The site to be bound on this HTH arsR-type domain-containing protein mixes oily and polar chemistry. Aromatic rings, a proline and a valine lie among acidic and basic side chains and the exposed backbone of loops. A binder has to cover the nonpolar surface without stripping water from polar groups that it cannot pair with.

Target sequence: MKTHTAPQKIDVDAIHKALANPLRREILGWLKNPSEHFSDQDFPLDYGVCAGKFEGRCGLSQSTVSVHLAALQRAGLVTSKRVGQWVFFKRNEAVIQAFIEHLNAEF

Starting design, a 66-residue helical minibinder: ESPREEARRLFNEKTRDFFVALLEEAEAGKISQAQLKRKFLRFVNRLTRRVDAAGSDEEAIAIIRQ

The two are predicted to dock like this:
Amino acid sequence: MKTHTAPQKIDVDAIHKALANPLRREILGWLKNPSEHFSDQDFPLDYGVCAGKFEGRCGLSQSTVSVHLAALQRAGLVTSKRVGQWVFFKRNEAVIQAFIEHLNAEF
Amino acid sequence: ESPREEARRLFNEKTRDFFVALLEEAEAGKISQAQLKRKFLRFVNRLTRRVDAAGSDEEAIAIIRQ
Repeated sequence: MKTHTAPQKIDVDAIHKALANPLRREILGWLKNPSEHFSDQDFPLDYGVCAGKFEGRCGLSQSTVSVHLAALQRAGLVTSKRVGQWVFFKRNEAVIQAFIEHLNAEF
Repeated sequence: ESPREEARRLFNEKTRDFFVALLEEAEAGKISQAQLKRKFLRFVNRLTRRVDAAGSDEEAIAIIRQ
């Protein structure tokens, strides 16, 4: 039975390290309900949130926000799509779900 | 799902689908990034005005489905 579990590979240690930062946890929360937090974005939020919108939300520099988004992306917790000058970020629901299931199974 | 919730979902789906179509055109070199933004905003603004003029959530749904 357990040998047939669908293999969503996750890096549990990388995820824990990424989540140890409160801003990164808050970013994931905003991305869970983007219409509540990024209503000023012209483009469809279902496609993703533009990188620049996090700067306005956080009150932090572009370079600082980019470090946090990159850390989330390296952990697999978000994905990005580049279209010309725009980069759109979304939660990686498959990875997040697999991490939740991992926690349920181990604790 | 209430009619209001359905109208919002359909509105978001329609605008997202149109955005994706514009992205495909831009990747094909048929429009510029500036044209993409202008065409998208024109579409959303026109749909919003039509939906805002609806007398009911059911009418809004019908408008969006056109």

Every structure here is computed, and every verdict on binding is inferred from those models, not measured.

At the start, binder helix 1 meets the target through Arg16, Phe19, Val20 and Leu23, and helix 2 through Gln33, Leu36, Lys37, Phe40 and Leu41. They face two stretches of the target: a loop running into a helix, from Asp42 to Tyr47, and a pair of strands joined by a short loop, from Lys81 to Phe88. Each candidate is compared with its parent, the best design up to that point.

## Candidate 1: Phe40Trp

Phe40, on binder helix 2, rests against target Phe43 and Pro44. Enlarging it to tryptophan is predicted to be deleterious. The model cannot place this candidate reliably, perhaps because the fused ring needs more room than the target loop leaves. The starting design remains the parent.

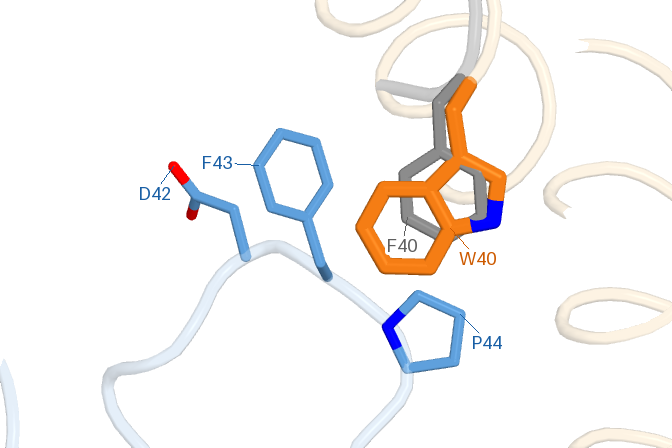
Phe40Trp laid onto the parent's pose, with the old side chain in gray, the new one in orange, and target Asp42, Phe43 and Pro44 in blue. These views use one predicted model apiece and draw its polar contacts as dashes; the description keeps to bonds found in a majority of the models.

## Candidate 2: Phe19Trp

The same substitution is made on helix 1, where Phe19 nestles among target Phe43, Pro44, Tyr47 and Phe88. The result is a poorer predicted binder, with no well-defined binding mode. Tryptophan is still aromatic, so the likely trouble is its size or shape within this cluster of rings.

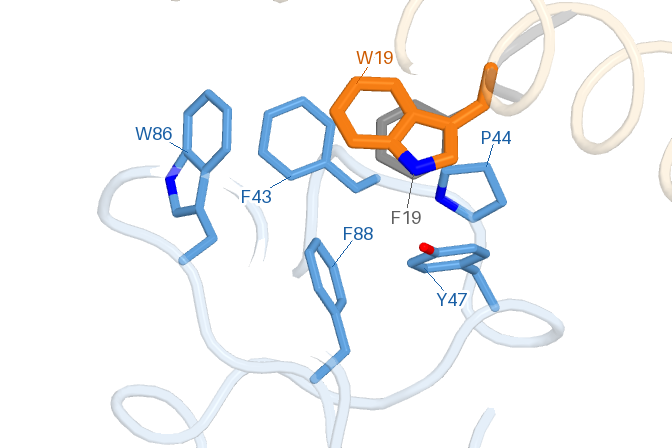
Phe19Trp overlaid on the parent's pose, among target Phe43, Pro44, Tyr47, Trp86 and Phe88.

## Candidate 3: Thr15Ile

Thr15 on helix 1 only grazes target Pro44, and isoleucine replaces its hydroxyl with an ethyl group. This is a predicted loss, so threonine stays. The docking becomes uncertain, which so marginal a contact does not explain.

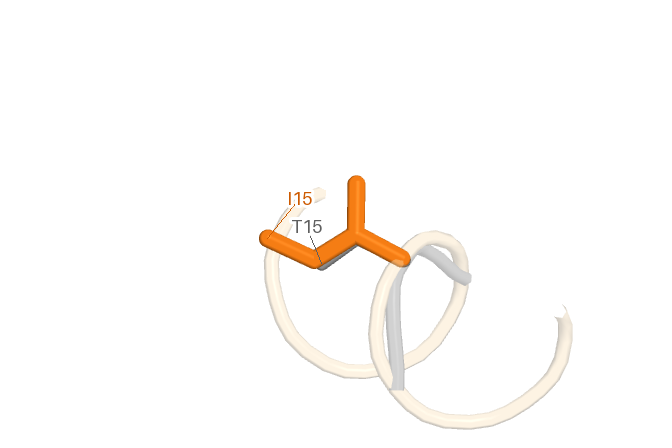
Thr15Ile on the parent's pose, with no target residue near enough to be drawn.

## Candidate 4: Leu41Asn

Leu41 on helix 2 lies against target Asp42. With asparagine there, the candidate is expected to be a weaker binder, and no dependable complex emerges. A polar amide might seem a natural neighbor for aspartate, but it probably gives up useful nonpolar packing, and it also favors a helix less than leucine does.

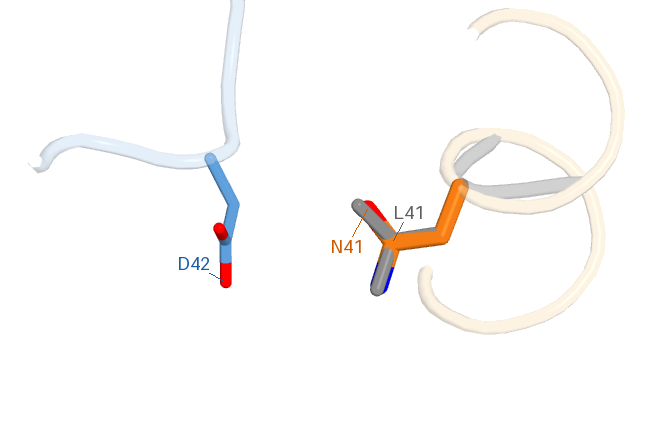
Leu41Asn superimposed on the parent's pose, beside target Asp42.

## Candidate 5: Arg16Gly

Glycine removes the side chain of Arg16, which leans from helix 1 onto target Asp46. The modelled interface deteriorates, and the binder's placement is no longer clear. Lost contact and a more flexible helix could both contribute.

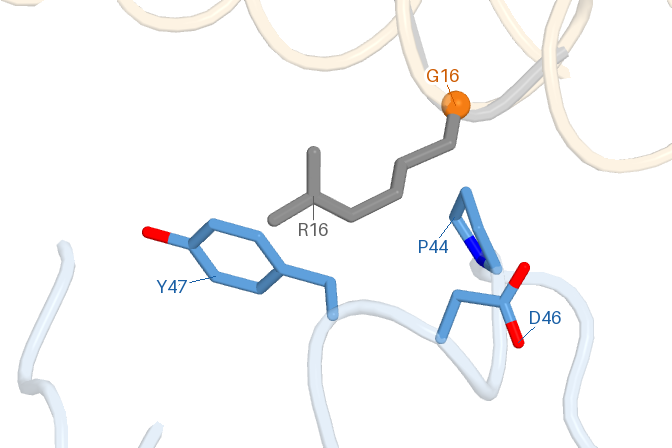
Arg16Gly laid onto the parent's pose, near target Pro44, Asp46 and Tyr47.

## Candidate 6: Leu23Val

Leu23 on helix 1 touches target Tyr47 and Val83, and here it shortens to valine. The candidate is a far better predicted binder and becomes the parent.

Val23 keeps target Val83 and lets go of Tyr47. The new contacts appear on helix 2: binder Gln33 hydrogen-bonds to the backbone of target Val83 and Gln85, and binder Lys37 settles against target Trp86. A plausible reading is that leucine holds the target's strands slightly too far away, while valine lets them come within hydrogen-bonding reach.

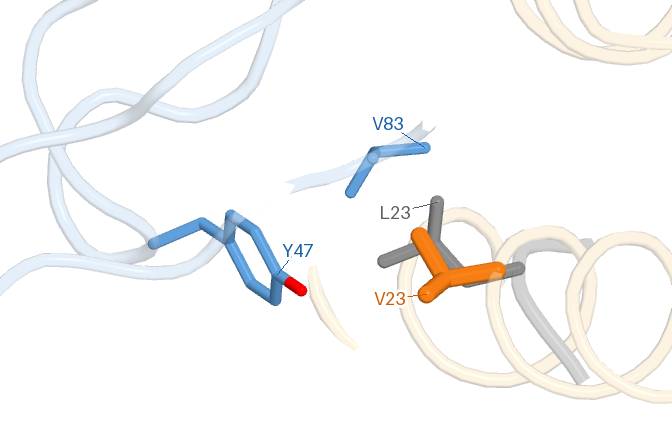
Leu23Val with target Tyr47 and Val83.

## Candidate 7: Leu41Ser

In the new parent, Leu41 still contacts target Asp42. Changing it to serine brings a large predicted loss and leaves no trustworthy pose. Like asparagine, serine is more polar than leucine and a poorer helix former, so this position may need nonpolar bulk, helical stability or both.

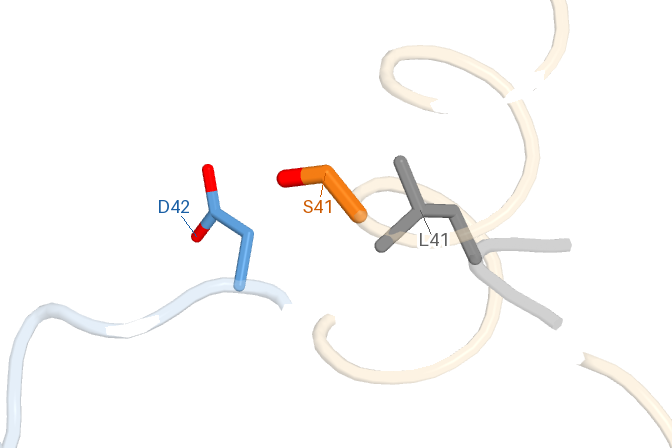
Leu41Ser next to target Asp42.

## Candidate 8: Glu27Leu

Glu27 on helix 1 has only a glancing contact with target Arg82, and leucine removes its negative charge. The mutation is predicted to be neutral and is not kept. Leu27 brushes the same arginine just as lightly, suggesting that the opposite charges contribute little at this edge.

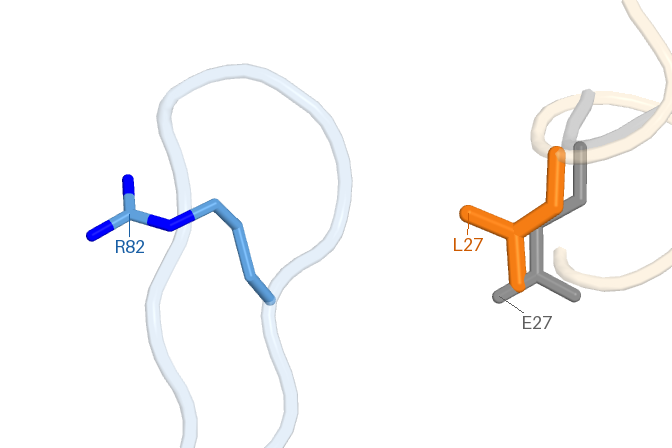
Glu27Leu near target Arg82.

## Candidate 9: Arg16Gly

Glycine returns at position 16, now in a parent where the arginine lies against target Pro44 and Asp46 and forms a salt bridge with the latter. The mutation is predicted to be strongly deleterious. Again the model finds no settled arrangement. The larger penalty may reflect the arginine's closer engagement, or simply a parent with more to lose.

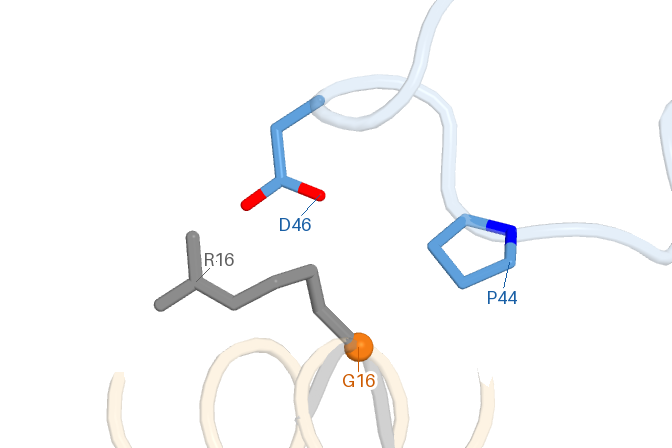
Arg16Gly overlaid on the parent's pose, with target Pro44 and Asp46.

## Candidate 10: Ala26Phe

Ala26 on helix 1 makes no lasting contact with the target. When phenylalanine takes its place, the modelled interface improves, and the mutation is carried forward alongside Val23. The ring reaches target Val83 and Gly84. Glycine leaves its backbone open to a flat side chain, so the gain probably comes from covering surface that a methyl group cannot reach.

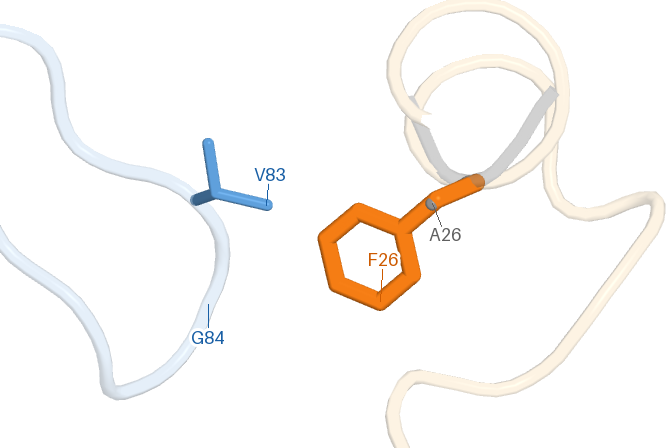
Ala26Phe with target Val83 and Gly84.

## Candidate 11: Val20Ile

Val20 on helix 1 sits against target Tyr47, and isoleucine lengthens it by one carbon. Predicted binding is essentially unchanged, so the parent keeps valine. Ile20 meets the same tyrosine, and either branched side chain appears adequate for that ring.

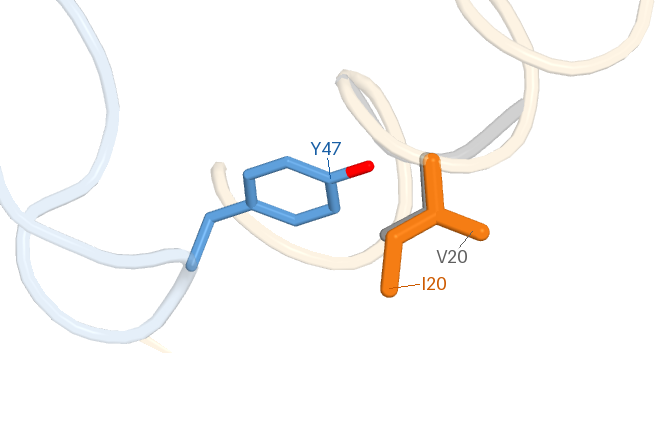
Val20Ile beside target Tyr47.

## Candidate 12: Gln33Tyr

Gln33 on helix 2 hydrogen-bonds to the backbone of target Val83 and Gln85 while touching Gly84 and Trp86. The tyrosine variant is expected to be a much weaker binder.

Tyr33 contacts target Val83 and Trp86 and even hydrogen-bonds to the latter, but the bonds to the Val83 and Gln85 backbone are gone. Binder Arg16 also loses target Pro44, and binder Leu36 loses target Trp86. Glutamine's slim amide, with separate donor and acceptor atoms, suits a peptide edge, whereas the rigid phenol seems to disturb the surrounding fit.

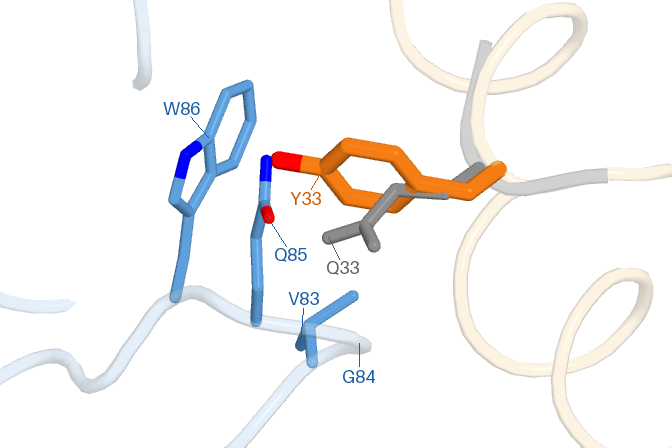
Gln33Tyr with target Val83, Gly84, Gln85 and Trp86.

## Candidate 13: Phe19Ile

Isoleucine removes the ring that Phe19 holds among target Phe43, Pro44, Tyr47 and Phe88. The modelled interface deteriorates sharply, and the binder has no convincing position. Hydrophobicity alone appears insufficient, since a shorter, branched side chain is unlikely to reproduce the reach and flat faces of a phenyl group.

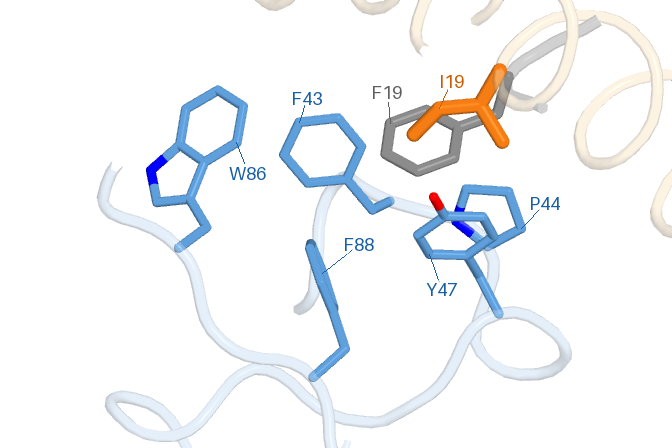
Phe19Ile on the parent's pose, among target Phe43, Pro44, Tyr47, Trp86 and Phe88.

## Candidate 14: Asn12Leu

Asn12 on helix 1 just skims target Asp46. Leucine there gives neither a predicted gain nor a loss, and the parent stands. Leu12 has no persistent target partner, while binder Arg16 now comes near the similarly charged target Lys90. Neither difference seems to matter much.

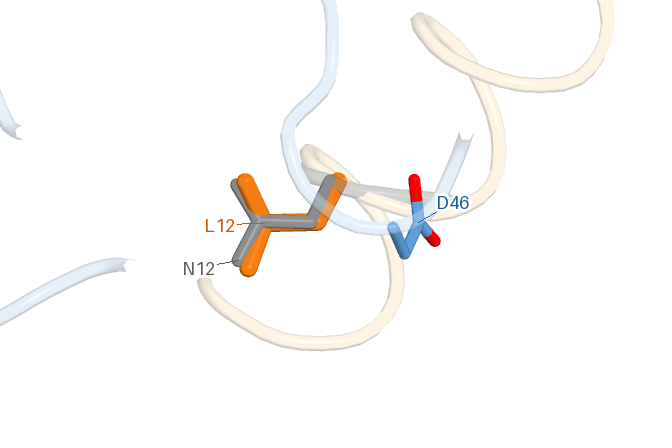
Asn12Leu near target Asp46.

## Candidate 15: Ile64Leu

Ile64 belongs to helix 3 and does not steadily engage the target. Exchanging it for its isomer leucine is predicted to be neutral, and isoleucine is retained. Leu64 also stays out of the interface, and the fold presumably accommodates either shape.

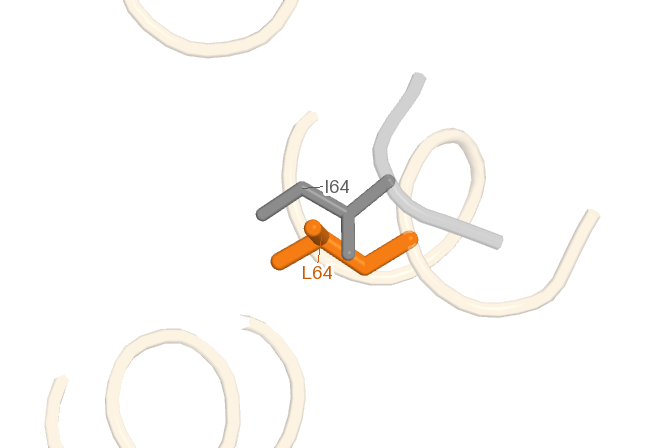
Ile64Leu, with no target residue close enough to show.

## Candidate 16: Arg16Tyr

In the current parent, Arg16 touches target Pro44 but no longer shows its salt bridge to Asp46. Replacing it with tyrosine is predicted to be beneficial, and this candidate becomes the parent.

Tyr16 lies across target Pro44, Asp46 and Tyr47. Aromatic faces pair well with proline and with other aromatic rings, which probably explains the gain. Together with the glycine results, this suggests that covering surface matters more here than positive charge, even beside an aspartate.

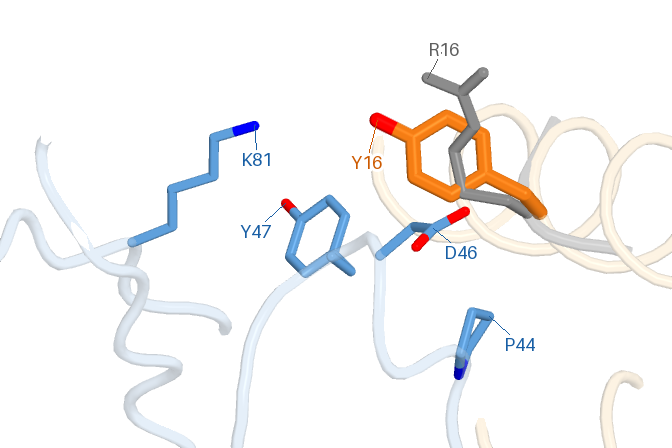
Arg16Tyr with target Pro44, Asp46, Tyr47 and Lys81.

## Candidate 17: Val23Phe

Val23, whose partner is target Val83, grows to phenylalanine. This makes a far poorer predicted binder, so valine stays.

The ring touches target Val83, Gly84 and Trp86, but the binder moves on the target. Binder Arg8 gains a salt bridge to target Asp46, and binder Asn12 contacts and hydrogen-bonds to the same residue. Meanwhile, binder Tyr16 loses target Pro44 and Asp46, and binder Phe19 loses target Pro44. As with leucine, bulk at position 23 appears to prevent close seating, and the new polar contacts do not compensate.

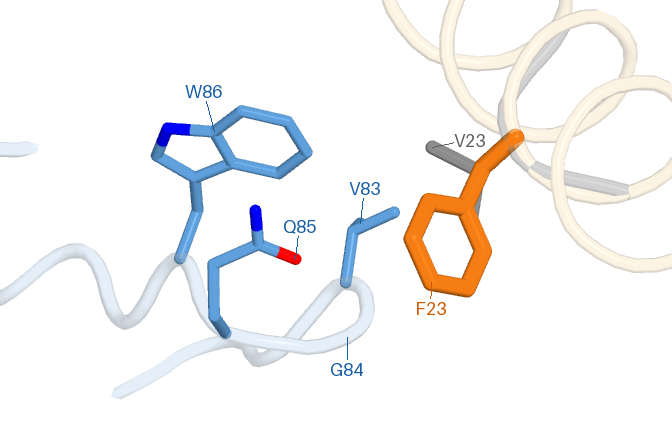
Val23Phe with the parent laid onto the new pose, beside target Val83, Gly84, Gln85 and Trp86.

## Candidate 18: Phe26His

Phe26 covers target Val83 and Gly84, and histidine offers a smaller, more polar ring. The predicted loss is large.

His26 holds no stable target contact, and the binder repositions. As in the previous candidate, binder Arg8 and Asn12 engage target Asp46, while binder Tyr16 leaves target Pro44 and Asp46 and binder Phe19 leaves Pro44. Histidine is probably more costly to bury against the valine. The same exchange of contacts following a different mutation suggests an alternative, less favorable seating.

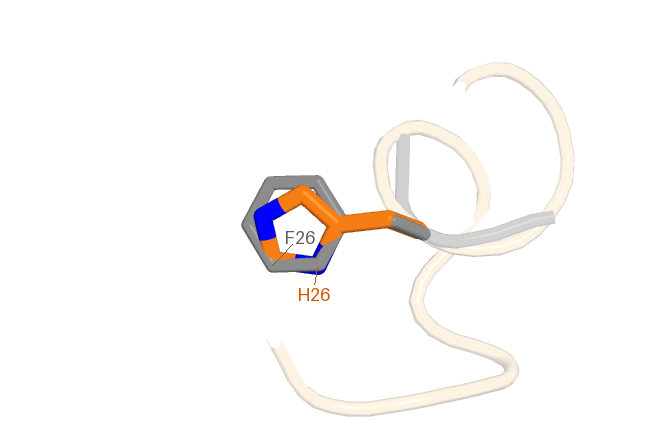
Phe26His with the parent laid onto the new pose, and no target residue within drawing distance.

## Candidate 19: Phe19Asp

Aspartate replaces Phe19 in the midst of target Phe43, Pro44, Tyr47 and Phe88. The candidate is expected to be a far weaker binder and is set aside. No reliable complex is modelled. The mutation likely both empties the hydrophobic cluster and asks it to bury an unpaired charge.

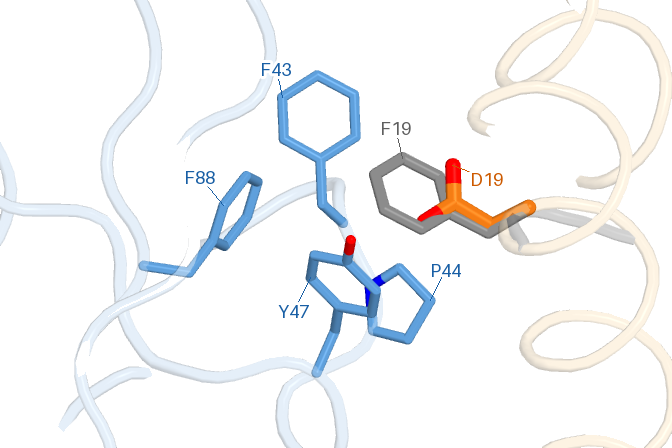
Phe19Asp superimposed on the parent's pose, with target Phe43, Pro44, Tyr47 and Phe88.

## The resulting design

The best design overall is candidate 16, which carries Arg16Tyr + Leu23Val + Ala26Phe. It is a far better predicted binder than the start, and its interface is modelled with confidence.

Final sequence: ESPREEARRLFNEKTYDFFVALVEEFEAGKISQAQLKRKFLRFVNRLTRRVDAAGSDEEAIAIIRQ

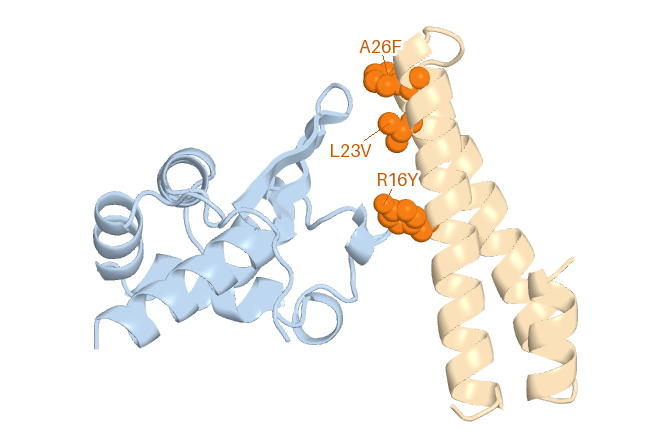
The whole final complex, with the target in pale blue, the binder in pale orange, and the mutated side chains Tyr16, Val23 and Phe26 as orange spheres.

## What the target wants from a binder

The predictions favor aromatic and nonpolar cover over the target's Asp42 to Tyr47 stretch. Binder Phe19 is central, and tryptophan, isoleucine and aspartate all fare worse there. Around it, the models prefer tyrosine at position 16, phenylalanine over tryptophan at 40, and leucine over small polar residues at 41. Valine and isoleucine serve about equally at 20.

Against the target's strands, they favor a compact valine at binder position 23, a nonpolar ring at 26 over target Val83 and Gly84, and glutamine at 33 to pair with the backbone. Binder Leu36 and Lys37 contact target Trp86, though neither is varied here. Mutations at the peripheral positions 12, 27 and 64 make little predicted difference, but threonine is preferred to isoleucine at 15 despite its slight contact.

The models disfavor glycine at 16, excess bulk at 23, histidine at 26, and trading the backbone hydrogen bonds of Gln33 for a larger side chain. They also give no net reward for new salt bridges or hydrogen bonds at the rim when the binder's aromatic residues slip off target Pro44.